# Fitting a nanobody to a dirigent protein

An isoleucine on one of the target's loops is the landmark of this site: the starting nanobody surrounds it with both framework and CDR side chains. The target is a dirigent protein from flowering plants.

Target: MTPSISATHFLFLLLILSSSIAYSQQDEAFFVKKSMDKKLLGLETEQLSHLRLYWHDVLSGENPTSIEIVPPISDKFISGFGYIRMIDNALTEEQDRSSKLLGRAQGLYASASQDKVALLMAMNFVFTSGKYNGSSISLYGRNPWLENVRELSVIGGSGLFRFARGYATLHTVEIDIAKGNAVVEYNIYIFHYADSIALF

Starting nanobody: QVQLVESGGGLVQAGGSLRLSCAASGSTISDSVVGWYRQAPGKQRELVAAISFIFGIRYADSVKGRFTLSRDNAKNTVYLQMNSLKPEDTAVYYCNVIREGNYWGQGTQVTVSS

A model of the two together, with the target as the first chain:
Amino acid sequence: MTPSISATHFLFLLLILSSSIAYSQQDEAFFVKKSMDKKLLGLETEQLSHLRLYWHDVLSGENPTSIEIVPPISDKFISGFGYIRMIDNALTEEQDRSSKLLGRAQGLYASASQDKVALLMAMNFVFTSGKYNGSSISLYGRNPWLENVRELSVIGGSGLFRFARGYATLHTVEIDIAKGNAVVEYNIYIFHYADSIALF
Amino acid sequence: QVQLVESGGGLVQAGGSLRLSCAASGSTISDSVVGWYRQAPGKQRELVAAISFIFGIRYADSVKGRFTLSRDNAKNTVYLQMNSLKPEDTAVYYCNVIREGNYWGQGTQVTVSS
């Protein structure tokens, strides 16, 4: 059975119209520049790396690196629910604050429980020395910071850590209430590409 | 297991003072979130004052300037100094500690007579 002349011409006109729409839609899809070749970007071989570093939260004193930006709801929750701090914390090679500076942890953390001590952590670890200088990793997760060991997710990265994923374990090694600071040991386990190159 | 023992409640005339104590055992409270709630008959429990390492000392508006929260880490004890007491301050006062768990004392009665 052949379609009627009307149906055949209608289908042909639809094909012509669809071609014109597709040609116009090429302009609308210009935000997709081109498919990328993983081999040319060094994205074929993953490795698992272990980074150990020390995160220094300085809440008070002359030069705090951790600043309250949203106070807790003072008349509702002793947990400090709704409390938010902005941070620019040093990352060092050893627990001693004078040890080699590896980079900075930049982001925020918030009290995210009405009845427990639990922080939402959202941070970028930006490396400023060594092999990973100029690269970063993104950490996100729940930090019940009074527990002995806690875990965050590595949800991405930049530079040499592009497409990175993994996790970090956190262990508080110093709390000084009088000086208003804390030191947390991070052990970060990162799947990332071994031959990745820093692109612009 | 953390155990909390409140003391220092009682009957006092309006304008008077009381000092509540909350002694903790079983765990150190120096890095915990610690505070006081109160509950009058027929009312919801309300936060009075709290102290934490990360946000400092906070007070309910109704008690600011009259009540002072302090902590003695050596004695593992938290104090609530209550001055210029009003009949409206009449309630059972509960110590609350948040650490790895959420711990409550049994409460101490404060009665302020006019």
């Amino acid at each position: 059975m052949t379609p009627s002349i009307s149906a055949t011409h209608f289908l042909f006109l639809l094909l012509i119209l669809s071609s014109s729409i597709a040609y116009s839609q090429q302009d609308e899809a210009f935000f997709v520049k081109k498919s990328m070749d993983k081999k040319l970007l060094g994205l074929e071989t993953e490795q698992l790396s272990h980074l150990r570093l020390y995160w220094h939260d300085v809440l008070s004193g002359e030069n705090p690196t951790s600043i309250e930006i949203v106070p807790p709801i003072s008349d509702k929750f002793i947990s400090g629910f709704g409390y938010i701090r902005m941070i620019d914390n040093a990352l060092t090679e050893e627990q001693d604050r004078s040890s080699k500076l590896l980079g900075r942890a930049q982001g925020l953390y918030a009290s995210a429980s009405q009845d427990k001590v639990a922080l939402l952590m959202a941070m970028n670890f930006v490396f400023t020395s060594g092999k990973y200088n100029g690269s970063s990793i993104s950490l996100y997760g729940r930090n019940p910071w009074l527990e002995n060991v806690r875990e965050l997710s590595v949800i991405g990265g930049s530079g040499l850590f592009r497409f990175a994923r993994g996790y970090a374990t956190l262990h508080t090694v110093e709390i000084d209430i009088a000086k208003g600071n804390a030191v947390v040991e991070y052990n970060i386990y990162i799947f990332h590409y071994a031959d990745s190159i820093a692109l612009f | 297991q953390v155990q909390l023992v409140e003391s220092g409640g009682g009957l006092v005339q309006a304008g008077g003072s009381l000092r509540l104590s909350c002694a903790a055992s079983g765990s150190t409270i120096s890095d915990s979130v610690v505070g006081w709630y109160r509950q009058a008959p027929g009312k919801q429990r309300e936060l009075v004052a709290a102290i934490s390492f990360i946000f400092g000392i906070r007070y309910a508006d109704s008690v600011k300037g009259r009540f002072t929260l302090s902590r003695d880490n050596a004695k593992n004890t938290v104090y609530l100094q209550m001055n210029s007491l009003k009949p409206e301050d009449t309630a059972v006062y509960y110590c609350n500690v948040i650490r790895e768990g959420n711990y409550w004392g049994q409460g101490t009665q404060v009665t302020v007579s006019s």

Numbering is sequential along each chain, with no antibody scheme, which makes the landmark Ile78. Every structure here, and every gain, loss or tie, is a computed estimate rather than a measurement. Each variant is made from the parent, the best design so far. Swapped residues belong to the nanobody, and the residues they touch belong to the target.

## Around Ile78 and the rim

The first variant combines Arg58→Leu in CDR2 with Ile98→Lys in CDR3. Arg58 forms a salt bridge with Glu68 and rests on Pro72, while Ile98 lies against Ile78, Ser79, Lys116 and Val117. Predicted binding is weaker than the parent's, with no reliable pose. Losing a salt bridge and putting a positive charge beside Lys116 could each be responsible.

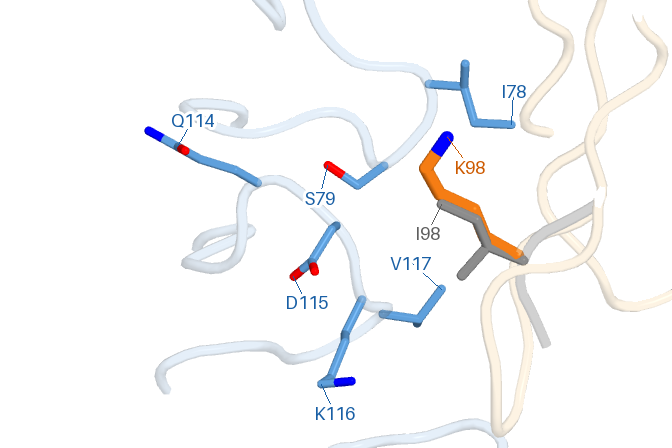
Ile98→Lys near target Ile78, Lys116 and Val117, with the variant laid onto the parent's pose (old side chain gray, new one orange, target residues blue). The close-ups each come from a single predicted structure, whose polar contacts are dashed; some don't hold up in repeat predictions, and the text doesn't count them.

Ser30→Ala and Val34→Leu alter CDR1 residues that only graze Ile177 and Ile78, respectively. The pair seems to do nothing for predicted binding, so the parent stays. Both remain marginal, while the nanobody's Leu47 gains Phe77 and its Asp31 loses Leu146, possibly an even trade.

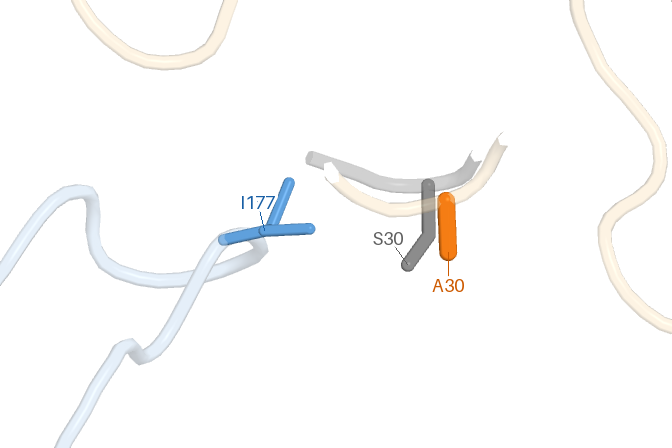
Ser30→Ala beside target Ile177.

Val34→Met comes with Arg99→Asp, at a CDR3 position that just brushes Leu146. The model suggests that together they leave recognition about the same, and neither is kept. Both stay peripheral, and the nanobody's Asp31 again loses Leu146. The tolerated charge reversal hints that Arg99 has no essential charged partner.

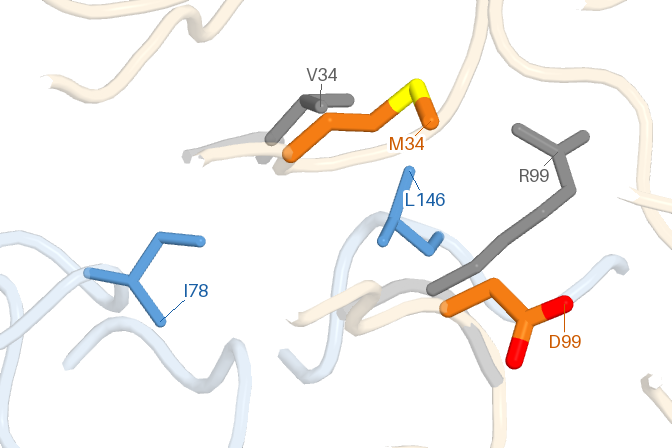
Arg99→Asp and Val34→Met with target Leu146 and Ile78.

## The Pro72 and Val117 surfaces

Phe55→Ile replaces a CDR2 ring lying across Pro72, Ser79, Gly80 and Tyr83, while Asn102→Pro replaces a CDR3 residue at the edge of Asp115. Against the parent, this variant is predicted to be weaker. It cannot be placed with confidence. Isoleucine's branching near the backbone may fit poorly, or proline may distort CDR3.

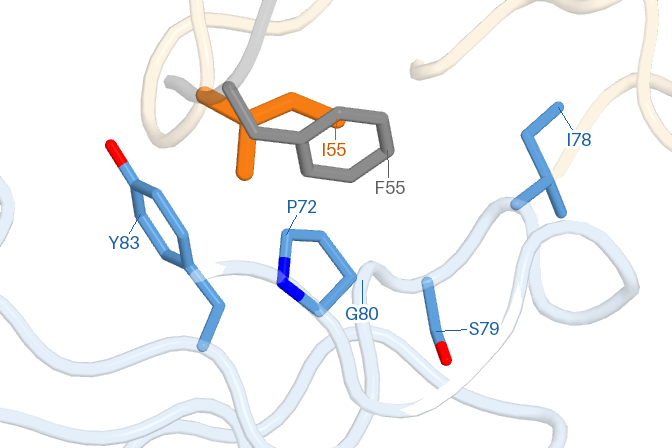
Phe55→Ile with target Pro72, Ser79, Gly80 and Tyr83.

Val33→Leu enlarges a CDR1 side chain nestled against Ile78 and Val117. The swap seems to hurt predicted binding, and no dependable pose emerges. The space probably suits valine's compact shape.

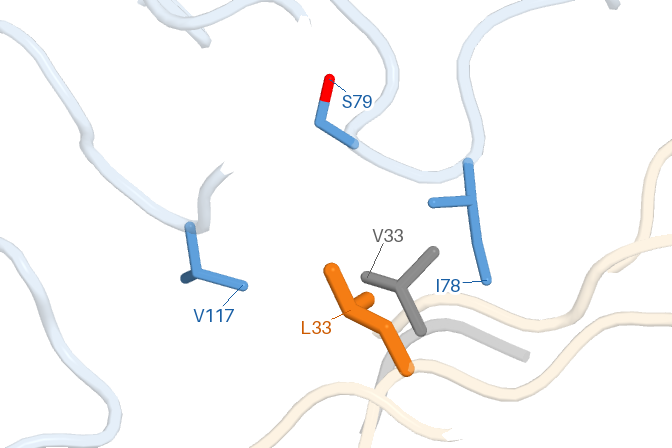
Val33→Leu near target Ile78, Ser79 and Val117.

Ser30→Met, on the fringe of Ile177, is paired with Arg58→Ile, at the Glu68 salt bridge. The model suggests that this hinders recognition, again without a trustworthy pose. Both variants that make position 58 hydrophobic lose ground, which points to a need for arginine's polar tip, although neither isolates it.

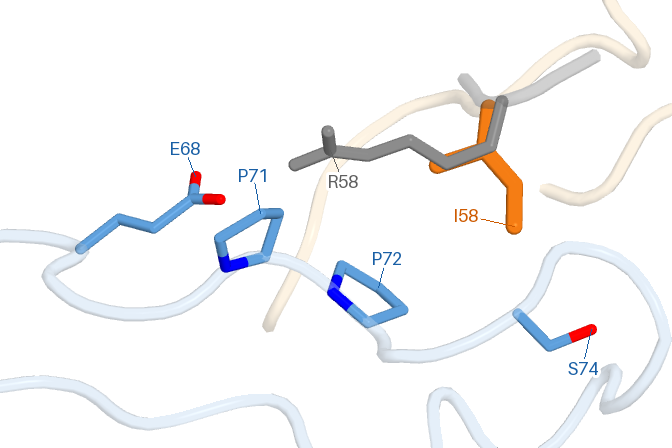
Arg58→Ile near target Glu68 and Pro72.

## The Trp145 patch and neighboring loops

Ile54→Leu changes a CDR2 residue that touches Tyr83 and Trp145 and hydrogen-bonds through its backbone to Tyr83 and Arg85. Alongside it comes Arg99→Lys, at the edge of Leu146. Predicted binding is stronger, and this becomes the parent. Leu54 gives up the Arg85 bond but keeps the rest and reaches Leu119. Lys99 stays marginal, and the nanobody's Asp31 loses Leu146. Better hydrophobic packing by leucine is plausible, but the swaps are not tested separately.

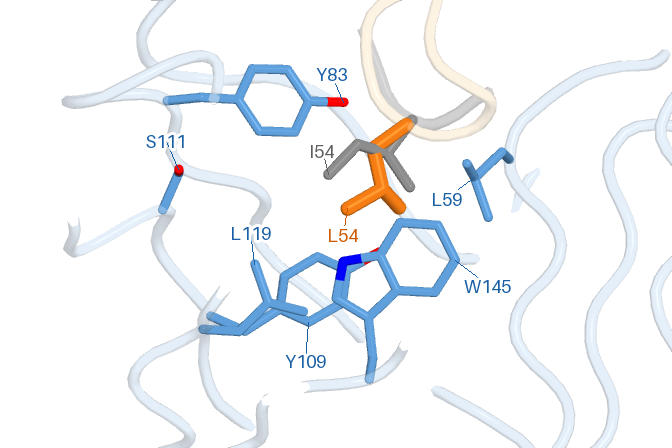
Ile54→Leu among target Tyr83, Leu119 and Trp145.

Val34→Met now appears alone, still at a position that hardly meets Ile78. It seems to help predicted binding and is carried forward. Methionine makes no more direct contact, but the nanobody's Asp31 regains Leu146, so the swap may adjust CDR1 from within. Its earlier tie involved a different parent and an accompanying swap.

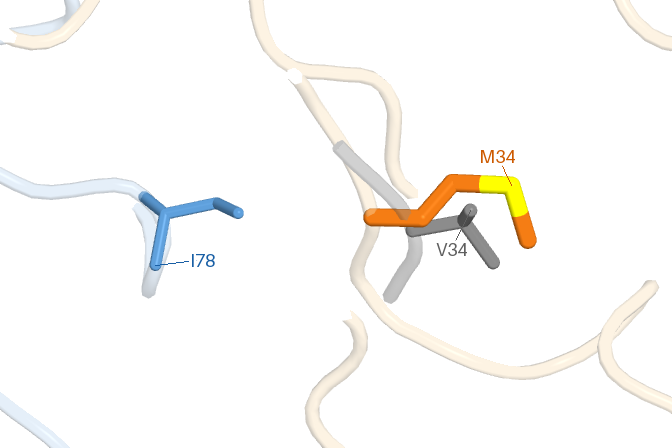
Val34→Met near target Ile78.

Phe53→Val shrinks a CDR2 residue that spans Leu59, Trp145, Ile175, Ile177 and Gly180 through Ala182. With it comes Ile98→Leu, beside Ile78, Ser79, Lys116 and Val117. The model suggests that the pair enhances recognition, and both are kept. Val53 retains only Ile177 and Gly180, while Leu98 adds Asp115. Leucine may fit its loops better, or the smaller valine may let the nanobody settle.

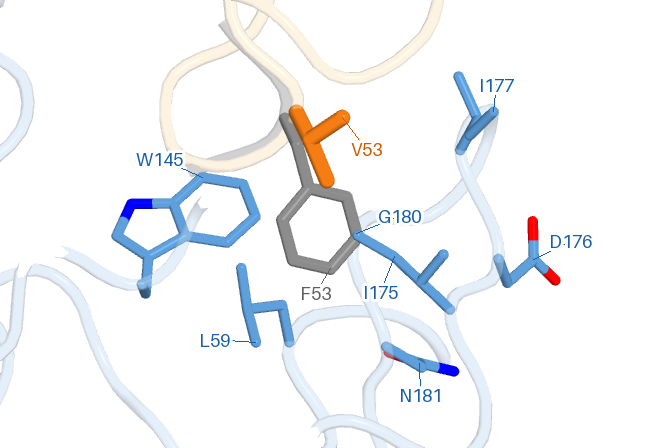
Phe53→Val with target Trp145, Ile175, Ile177 and Gly180.

Val33→Leu, between Ile78 and Val117, is tried on this parent. Predicted binding is far weaker. Leu33 leaves Ile78 and touches Ser79, Val117 and Trp145. The nanobody's Asp31 gains Ile177, but its Val53 loses Gly180, Leu54 loses Leu119 and Leu98 loses Val117. The extra bulk appears to pry the interface apart, which fits the earlier result.

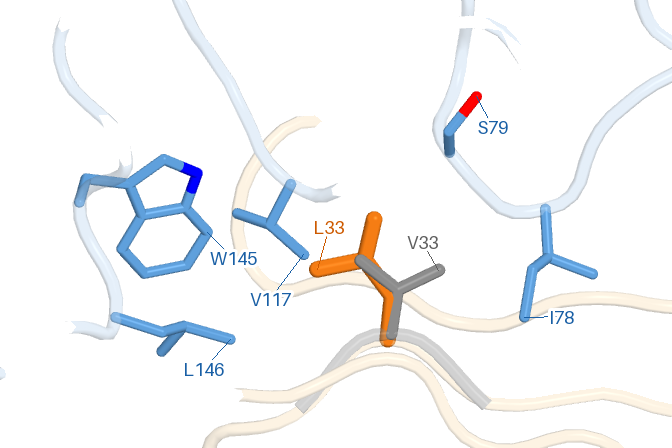
Val33→Leu among target Ile78, Ser79, Val117 and Trp145.

## From Tyr83 to the Lys116 loop

Phe55→Tyr adds a hydroxyl to the ring over Pro72, Ser79, Gly80 and Tyr83. It is paired with Leu98→Ile, against Ile78, Ser79 and Asp115 through Val117. The combination seems to hurt predicted binding badly. Tyr55 loses Ser79 but hydrogen-bonds to the Ile78 backbone, and Ile98 keeps the same partners. These contacts do not explain so large a drop.

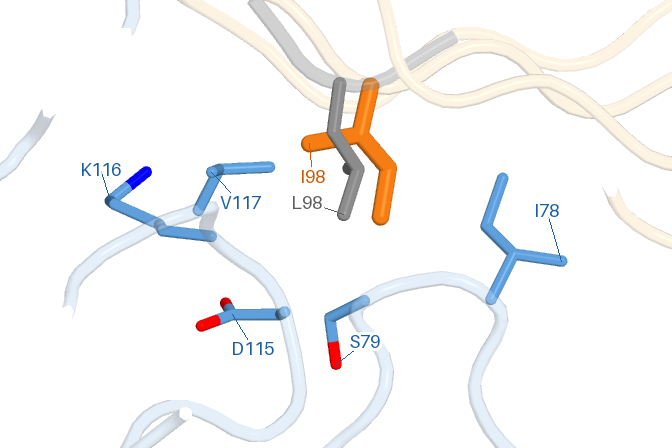
Leu98→Ile with target Ile78, Asp115, Lys116 and Val117.

Ser32→Ala, in CDR1 at the margin of Leu146, accompanies Phe55→Leu, which removes that same ring. The model suggests improved recognition, making this the parent. Ala32 remains peripheral, and Leu55 keeps just Pro72 and Tyr83. The nanobody's Arg58 now hydrogen-bonds to the backbones of Phe77 and Ile78, and its Lys99 settles onto Leu146. Removing the ring may make room for the arginine, though alanine could also contribute.

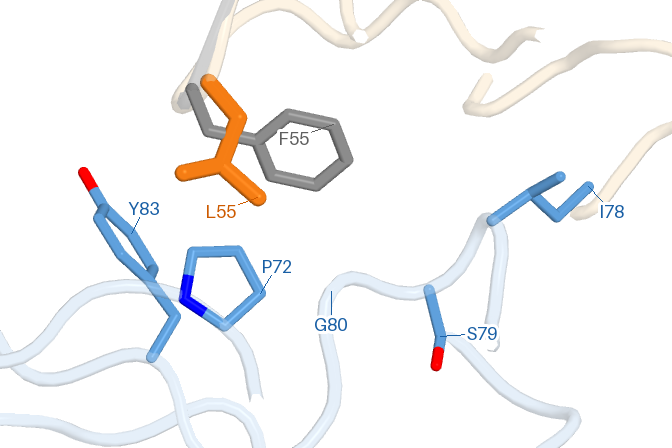
Phe55→Leu with target Pro72, Ile78, Gly80 and Tyr83.

Ala50→Ile and Leu98→Val both alter residues touching Ile78, with Leu98 also meeting Ser79, Asp115 and Lys116. Against the parent, the prediction is far weaker. The nanobody shifts: Ile50 lands on Leu146, and Val98 only skims Leu146 and Ile175. Its Val33 loses Ile78 and Val117, and its Asp31 gains a backbone hydrogen bond to Ile177 but sits near the like-charged Asp176. Crowding at 50, reduced reach at 98, or both may dislodge Ile78.

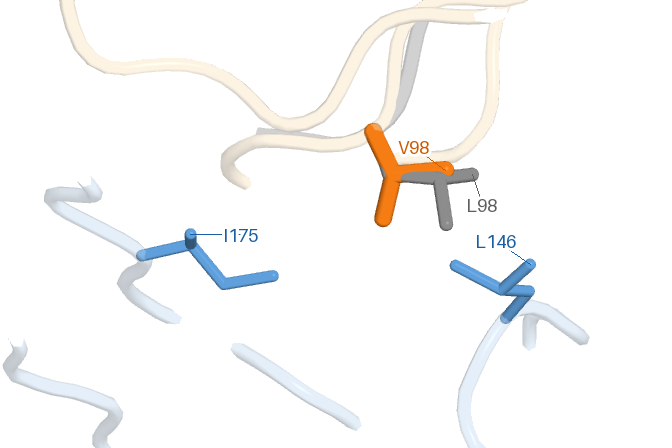
Leu98→Val near target Leu146 and Ile175, with the parent superimposed on the variant's pose.

Leu98→Ile is tried alone, at the same spot between Ile78 and Lys116. It seems to hurt predicted binding. Ile98 trades Ser79 for Val117. Since the two side chains are isomers, the preference for leucine probably comes down to shape.

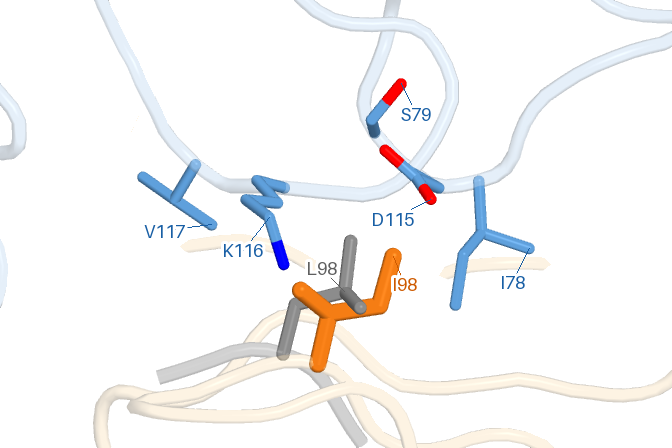
Leu98→Ile among target Ile78, Ser79, Lys116 and Val117.

## The Leu59 and Ile177 side

Val53→Phe enlarges a residue that in this parent touches Trp145, Ile175, Ile177 and Gly180. Leu54→Pro replaces one that meets Leu119 and Trp145 and bonds through its backbone to Tyr83. The model suggests that the pair hinders recognition. Phe53 adds Leu59, while Pro54 rests on Leu59 and Tyr83 but loses the hydrogen bond, Leu119 and Trp145. Proline is the likelier cause, although it is not isolated.

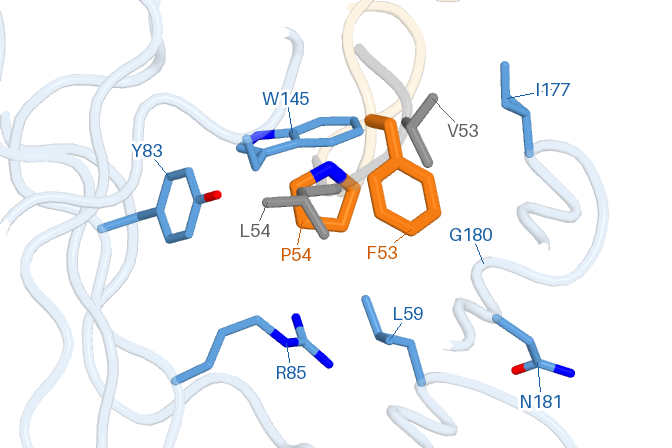
Val53→Phe and Leu54→Pro among target Leu59, Tyr83, Trp145 and Ile177.

## The assembled interface

The best design carries Ser32→Ala, Val34→Met, Phe53→Val, Ile54→Leu, Phe55→Leu, Ile98→Leu and Arg99→Lys. It is predicted to bind far better than the start, with moderate confidence in the interface.

Final nanobody: QVQLVESGGGLVQAGGSLRLSCAASGSTISDAVMGWYRQAPGKQRELVAAISVLLGIRYADSVKGRFTLSRDNAKNTVYLQMNSLKPEDTAVYYCNVLKEGNYWGQGTQVTVSS

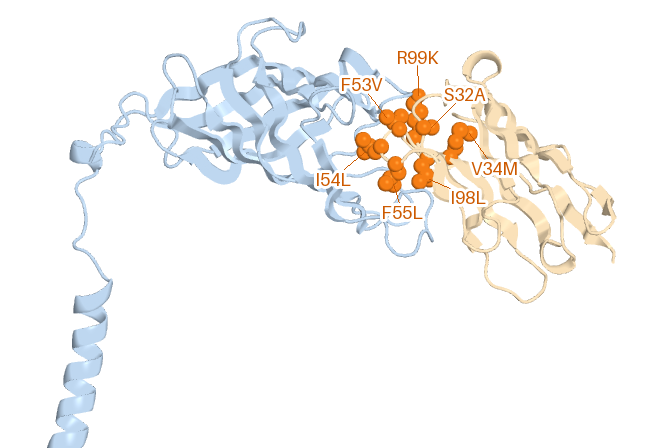
The final complex, with the target pale blue, the nanobody pale orange and the changed side chains as orange spheres.

The predictions favor enclosing the target's Ile78 with the nanobody's Val33, Tyr37, Leu47, Ala50, Asn96 and Leu98. Positions 33 and probably 50 should stay small, and 98 prefers leucine to isoleucine. Polar anchors hold the same loop: Tyr37 and Arg58 hydrogen-bond to its backbone, and Arg58 ends up paired with the target's Asp75.

In CDR2, the favored set is aliphatic: Val53 against the target's Trp145 and Ile177, Leu54 against Leu119 and Trp145 with its backbone bond to Tyr83, and Leu55 against Pro72 and Tyr83. Methionine at nanobody position 34 seems to help indirectly.

The clearest swaps to avoid are leucine at 33 and isoleucine at 98. The predictions also disfavor hydrophobic replacements for Arg58, isoleucine at 50, proline at 54 or 102, tyrosine or isoleucine at 55, and lysine or valine at 98, though these appear only in paired swaps.